A binder for this site on the Toprim domain-containing protein from a Micrarchaeota archaeon had to cover a chemically mixed surface. One helix presented arginines, with charged tips on long greasy stems, alongside small alanines. The neighbouring loops offered exposed backbone, a serine and a phenylalanine. All structures and outcomes described here came from a model that predicts structures, and none was tested experimentally.

Target sequence: MQQSTKRGLGEKAKGDAPKRVAGKMHKGKLETLEKMFSSAESKVLLVEGKHDIAALRAVGVDARFVTANDTPERIAARLARTGESRVFLLLDFDREGLRKQQFFKAFLEEQGFSVETGFARKMRSLLGFTHAEEVERKYAVLKKKGELNGKNVR

Starting design, a 79-residue minibinder: MKKVKKPLRFKVGDESFALFAFDEESEKIAKAFKKFLEENPLSEDVIEKAVVLLLKYQREGMGEEEFKEALKELLEESQ

Predicted starting complex, target first:
């Protein structure tokens, strides 16, 4: 006769510790992303194209954007014209995107720029995108999960 | 001998440029570039090409007089 589990579950209903821990982790992830998005206002972001810019603006990334759709020399010139020596790469994370990241990091550092790759890498770790244009969709899914978790409190 | 790049920032009108210098010659080149922008009515395309030339000449250690000649040729080609 093994009947102990239901009574224990009933008495623990007000103590939804696993659910609260999961909700706290999810809320922390959203807060981290939102801080990252707002921090981009001071940044110069090198992206692949217009669709990336649209997706990033939709989630509140209001950076200065330069697109990597020209010769490397012209891209470097446009980056110089921003007046900022620090450049943040936000390229895709497929094979070609990673190859471009390696190339632009080396090329722009040779020109004298300080090139940052960690901002995009952290954003990917939180959202799971491969292509930067997916950021809007991935963030929307993450926000909707947070709203459902809030409704399930208790 | 290592070259240490020193960031330079200068303004022409409302535009700021992130440039670099690691010796007196590269600084002279940046000053010649600034004067070129100030003295000429330039299209955006010509300005971009001039920045490309600037970055190239600084990277390759080219001389100020060679750079000025390249800017003159660029201006003539744009007209």
């Amino acid at each position: 006769m093994q009947q102990s589990t239901k009574r224990g579950l009933g008495e623990k209903a007000k103590g939804d510790a696993p659910k609260r821990v999961a909700g706290k982790m999810h809320k922390g992830k959203l807060e981290t992303l939102e801080k990252m998005f707002s921090s981009a206002e001071s940044k110069v972001l090198l992206v692949e194209g217009k669709h990336d810019i649209a997706a990033l603006r939709a989630v509140g990334v209001d950076a200065r954007f330069v697109t990597a759709n020209d010769t490397p020399e012209r891209i470097a010139a446009r980056l110089a014209r921003t007046g900022e020596s620090r450049v943040f790469l936000l390229l895709d994370f497929d094979r070609e995107g990673l190859r471009k990241q390696q190339f632009f990091k080396a090329f722009l550092e040779e020109q004298g720029f300080s090139v940052e790759t960690g901002f995009a890498r952290k954003m990917r770790s939180l959202l799971g995108f491969t292509h930067a244009e997916e950021v809007e969709r991935k963030y929307a899914v993450l926000k909707k999960k947070g709203e459902l978790n809030g409704k399930n409190v208790r | 001998m290592k070259k240490v790049k020193k960031p330079l920032r200068f303004k022409v009108g409302d535009e700021s440029f992130a440039l670099f210098a690691f010796d007196e010659e590269s600084e002279k080149i940046a000053k010649a570039f600034k004067k070129f922008l100030e003295e000429n009515p330039l299209s955006e395309d010509v300005i971009e090409k001039a920045v490309v030339l600037l970055l190239k000449y600084q990277r390759e250690g080219m001389g100020e007089e060679e750079f000025k000649e390249a800017l003159k040729e660029l201006l003539e080609e744009s007209q």

The binder met the target mainly through its first two strands and its second helix. Every substitution was made in the binder, and each mutant was compared with the parent, the best design up to that point.

The first mutant, arginine 9 to lysine with glutamate 15 to tyrosine, was predicted to bind far worse. In the parent, Arg9 hydrogen-bonded to the backbone of target Gly83, and Glu15 formed a salt bridge with target Arg81. The mutant had no reliable placement on the target, so its contacts could not be read, and the pairing left the responsible substitution unclear.

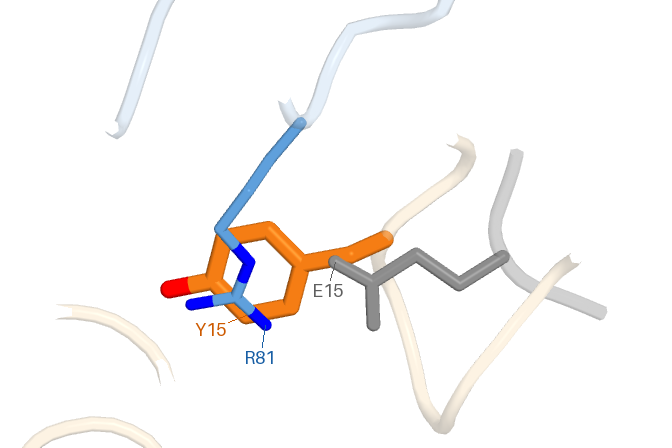
Glutamate 15 to tyrosine near target Arg81, overlaid on the parent's pose, with the old side chain gray, the new one orange and the target blue. Dashes in these pictures mark polar contacts in a single prediction; some don't hold up in repeat predictions, and the text doesn't count them.

Changing phenylalanine 17 to tyrosine and glutamate 48 to alanine gave worse predicted binding. Phe17 had rested against target Arg81, while Glu48 had lain along target Arg74 and Arg78 and paired with their charges. Alanine could supply neither that reach nor that charge, but the complex was too uncertain to separate its effect from that of the added hydroxyl.

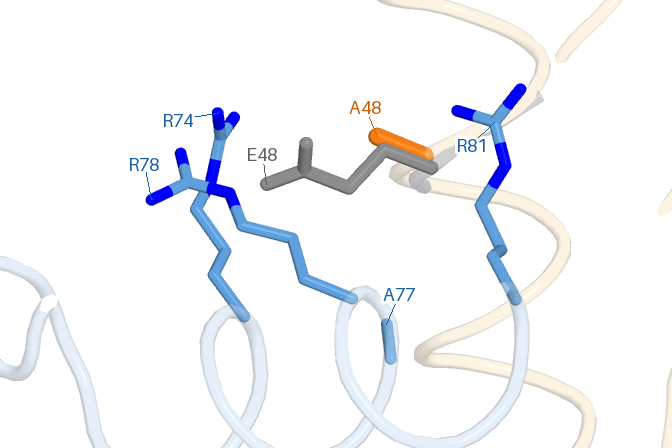
Glutamate 48 to alanine, overlaid on the parent's pose, with target Arg74, Ala77, Arg78 and Arg81.

With alanine 18 to valine and leucine 55 to phenylalanine, the design was predicted to bind far better. Val18, on the second strand, kept the backbone hydrogen bond to target Ala80 and extended its packing from Gly83 and Glu84 to Ala80 and Ser85. Phe55, on the second helix, still touched target Ala76 and now reached Phe113. The larger nonpolar groups probably filled spare room, although their shares were not separated and binder Ser16 lost its backbone bond to target Gly83. This mutant became the parent.

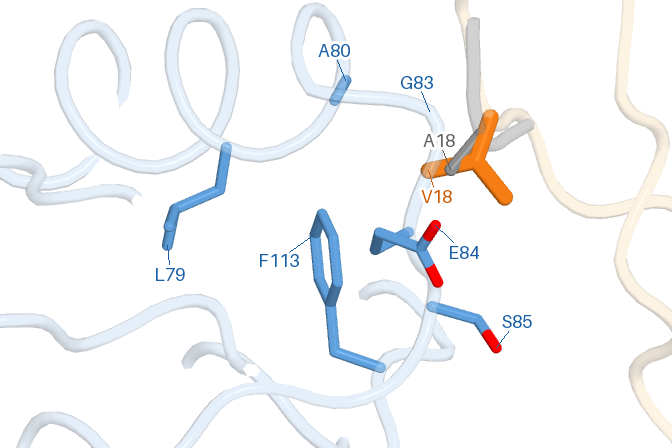
Alanine 18 to valine among target Leu79, Ala80, Gly83, Glu84, Ser85 and Phe113.

Lysine 5 to glutamine, combined with serine 16 to glycine, was predicted to bind worse. Lys5 had hydrogen-bonded to the backbone of target Glu110, whereas Gln5 only leaned on Gly112. Position 16 merely grazed the target with either residue. The lost bond or a strand loosened by glycine could have been responsible.

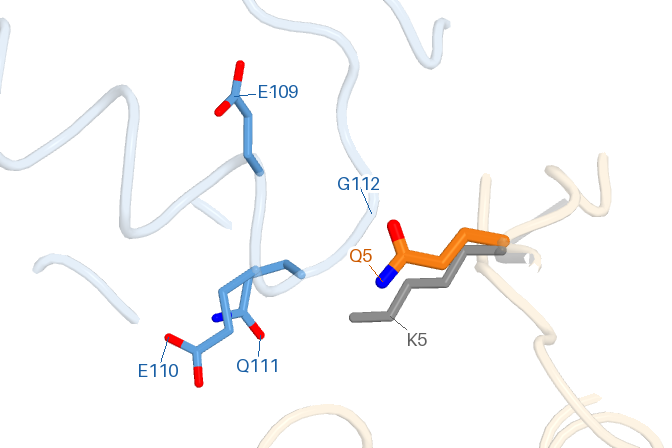
Lysine 5 to glutamine beside target Glu109, Glu110, Gln111 and Gly112.

Predicted binding also fell for arginine 9 to asparagine with aspartate 45 to alanine. In this parent, Arg9 hydrogen-bonded to both target Ser85 and the Gly83 backbone, and the shorter Asn9 kept only the latter. Ala45 gave up the salt bridge to target Arg74, and binder Glu48 lost its bridges to Arg74 and Arg81. Either substitution could plausibly have weakened this polar network.

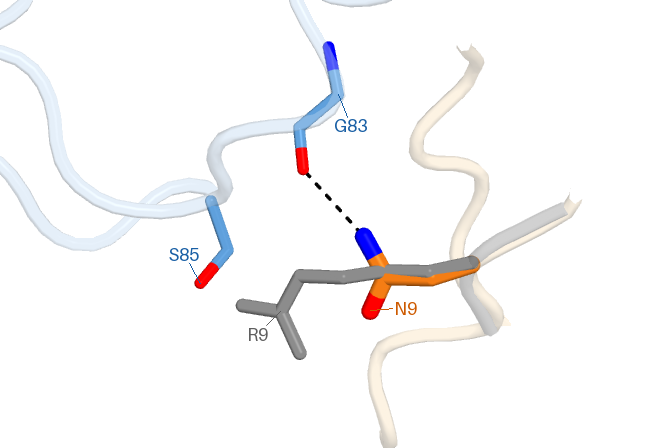
Arginine 9 to asparagine near target Gly83 and Ser85.

Glutamate 15 to arginine, made alone, was predicted to bind better. It replaced a salt bridge to target Arg81 with a nearby like charge, so the local contact did not explain the gain. Around the same arginine, binder Glu44 gained a hydrogen bond involving backbone, Ile47 gained packing and Glu48 lost a salt bridge. That rearrangement may have mattered, and Arg15 was carried forward.

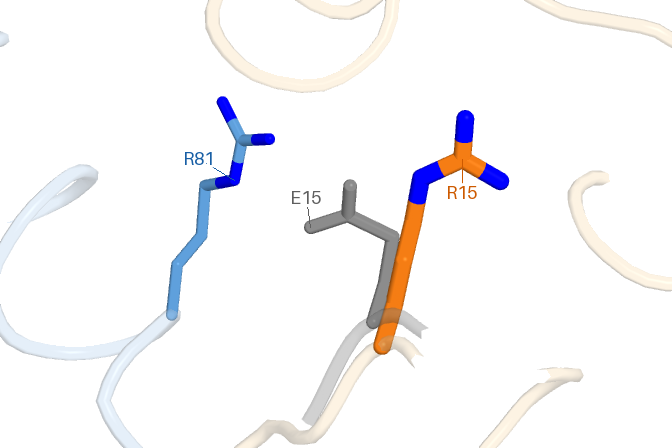
Glutamate 15 to arginine next to target Arg81.

For phenylalanine 20 to tyrosine, the model predicted far worse binding. Phe20, on the second strand, had nestled against target Ser85, Gln111, Gly112 and Phe113, and the mutant could not be docked with confidence. Since only a hydroxyl had been added, the site probably lacked room or a polar partner for it.

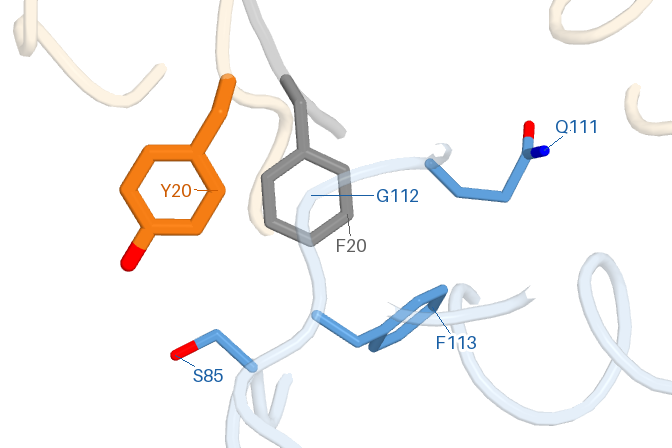
Phenylalanine 20 to tyrosine, overlaid on the parent's pose, with target Ser85, Gln111, Gly112 and Phe113.

Returning arginine 15 to glutamate while changing glutamate 44 to aspartate left predicted binding about the same. Glu15 recovered its salt bridge with target Arg81. Asp44, on the second helix, also paired with Arg81 but lacked the backbone hydrogen bond seen with Glu44. The extra charge pair brought no evident net benefit, and the parent was retained.

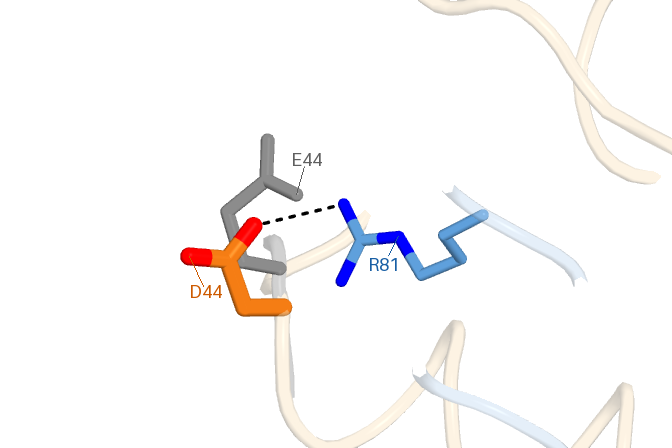
Glutamate 44 to aspartate beside target Arg81.

A mutant carrying proline 7 to isoleucine and serine 16 to asparagine was predicted to bind better. Pro7 had only brushed target Ser85, whereas Ile7 packed against it, and Asn16 stayed as peripheral as serine had been. Binder Val4 and Phe22 gained contact with target Gly112, while Lys5 lost its hold on Glu110 and Gly112. Isoleucine suits a strand better than proline and may have settled this edge, though it was not tested alone. Both substitutions entered the parent.

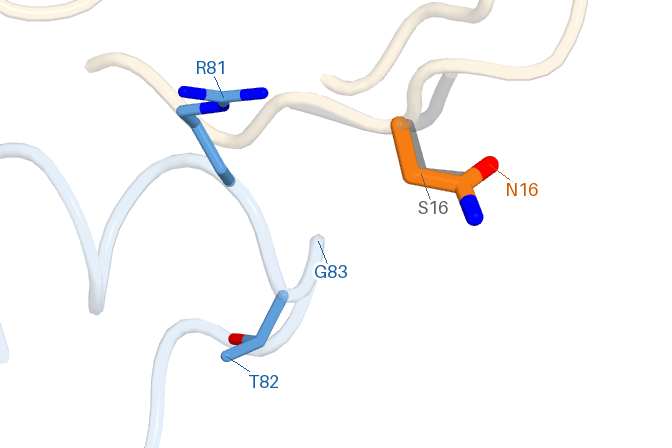
Serine 16 to asparagine near target Arg81, Thr82 and Gly83.

On its own, arginine 9 to lysine was predicted to bind far worse. Arg9 had hydrogen-bonded to target Ser85, and with lysine no dependable binding arrangement emerged. The charge was unchanged, which suggested that the reach and hydrogen-bonding geometry of the guanidinium group mattered. This substitution might also have been enough to sink the first mutant.

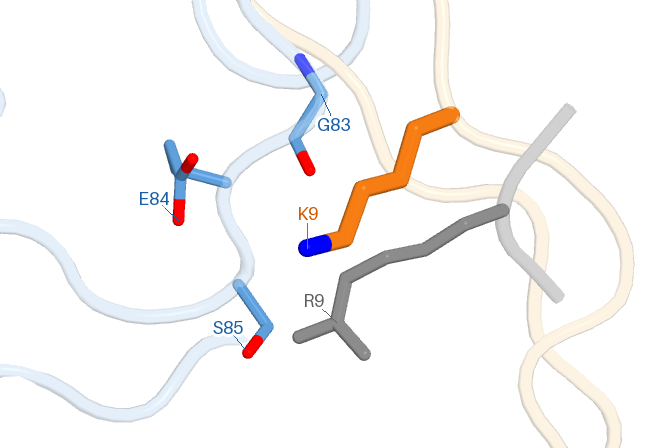
Arginine 9 to lysine, overlaid on the parent's pose, with target Gly83, Glu84 and Ser85.

Glutamate 44 to aspartate by itself made no appreciable difference to predicted binding. Both acids formed a salt bridge with target Arg81, whose flexible side chain could presumably meet either length. The parent kept Glu44.

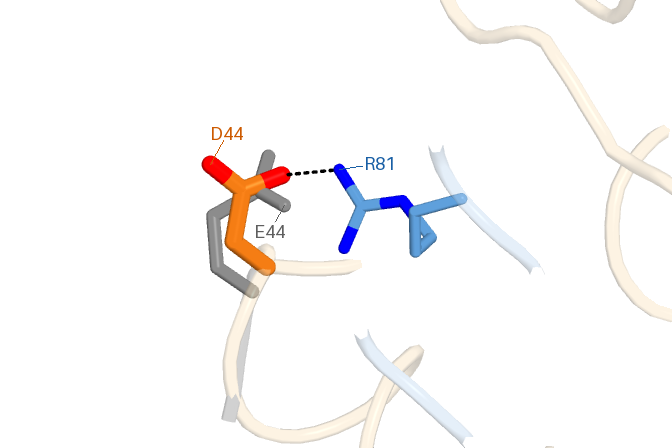
Glutamate 44 to aspartate with target Arg81.

Predicted binding was essentially unchanged by lysine 2 to arginine. Lys2, in the loop at the start of the binder, had no persistent contact, and Arg2 only skimmed target Glu110. So marginal an encounter apparently added little, and it was not kept.

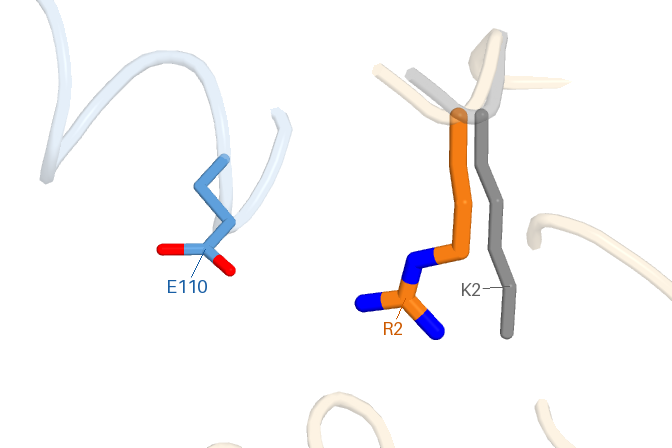
Lysine 2 to arginine near target Glu110.

The phenylalanine 17 to tryptophan mutant was predicted to bind worse. Trp17 kept the packing on target Arg81 and added Ala80, but binder Phe20 lost contact with target Gln111, and binder Glu48 stopped packing on target Arg78. The bulkier ring may have nudged its neighbours out of place. The earlier mutant with tyrosine here was also consistent with limited room.

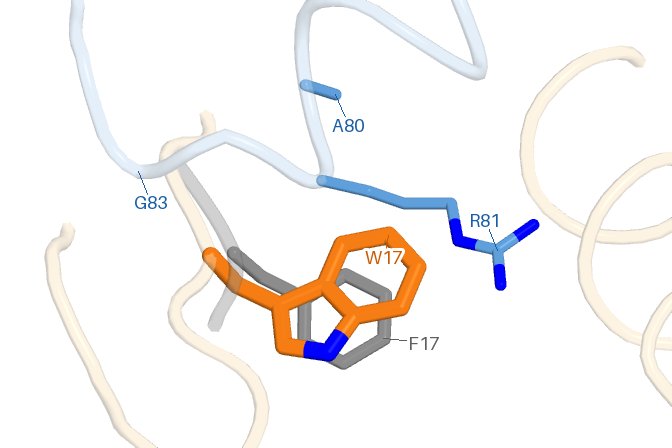
Phenylalanine 17 to tryptophan beside target Ala80, Arg81 and Gly83.

Arginine 15 to glutamate together with lysine 56 to glutamate lowered predicted binding. Glu15 again formed its salt bridge with target Arg81, while position 56 on the second helix made no lasting target contact with either charge. The contacts did not account for the decline, and neither substitution could be singled out.

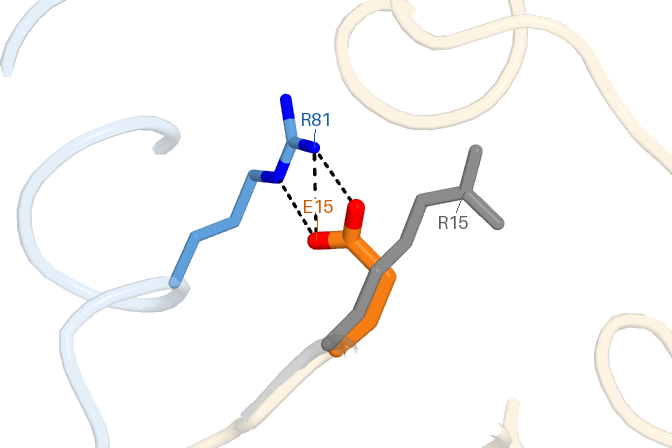
Arginine 15 to glutamate next to target Arg81.

Phenylalanine 20 to leucine was predicted to bind far worse. The parent's ring lay against target Ser85, Gln111, Gly112 and Phe113, but the leucine mutant had no convincing position on the target. Leucine is nonpolar too, though smaller and not flat. Taken with the tyrosine result, this suggested a site closely matched to a plain phenyl ring.

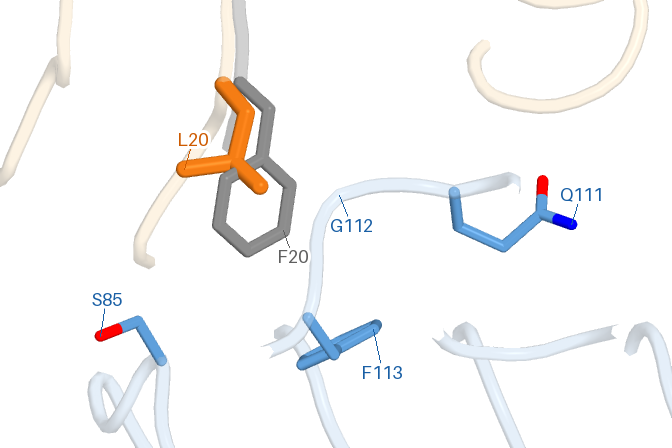
Phenylalanine 20 to leucine, overlaid on the parent's pose, with target Ser85, Gln111, Gly112 and Phe113.

With leucine 53 to lysine, the design was predicted to bind about as well as the parent. Neither residue at this second-helix position held a contact with the target, which probably explained why the new charge was tolerated. The parent stood.

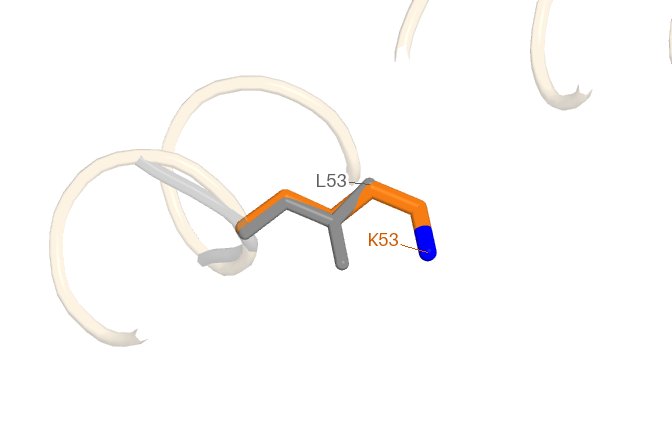
Leucine 53 to lysine, with no target residue close enough to be drawn.

The best design overall carried proline 7 to isoleucine, glutamate 15 to arginine, serine 16 to asparagine, alanine 18 to valine and leucine 55 to phenylalanine. It was predicted to bind far better than the starting design, with a confidently modelled interface.

Final sequence: MKKVKKILRFKVGDRNFVLFAFDEESEKIAKAFKKFLEENPLSEDVIEKAVVLLFKYQREGMGEEEFKEALKELLEESQ

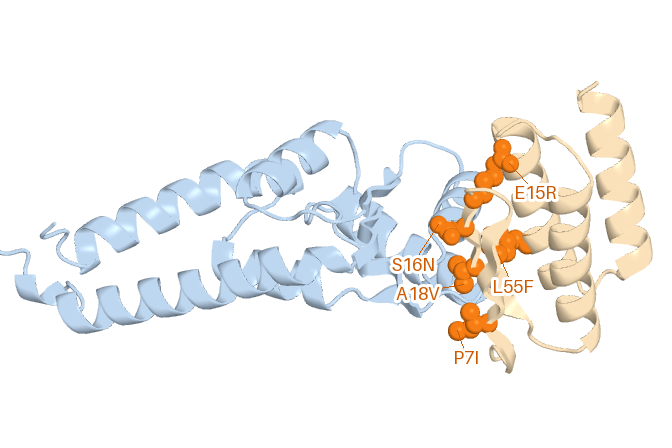
The whole final complex, with the target pale blue, the binder pale orange and the side chains that differ from the start as orange spheres.

For this target, the predictions favored closely fitted nonpolar side chains on and around the binder's second strand. Phe20 covered the target's Ser85 and Gln111 to Phe113, and Phe17 lay on target Arg81. Val18, with its backbone bonded to target Ala80, and Phe55, reaching target Ala76 and Phe113, were favored as a pair. On the first strand, the predictions preferred arginine at position 9 for hydrogen bonding to target Ser85, and Ile7, introduced with Asn16, packed on the same serine.

Along the binder's second helix, the best design set Glu44, Asp45 and Glu48 against target Arg81, Arg74 and Arg78, respectively, with Ile47, Val51 and Val52 packing alongside. Either acid served at position 44, and the substitutions at positions 2 and 53 mattered little. The predictions argued against lysine at 9, tyrosine or leucine at 20 and tryptophan at 17, and less certainly against removing the acids at 45 and 48. They also cautioned against judging by charge pairs alone, since Glu15 formed a salt bridge with target Arg81 yet was never predicted to bind better than Arg15.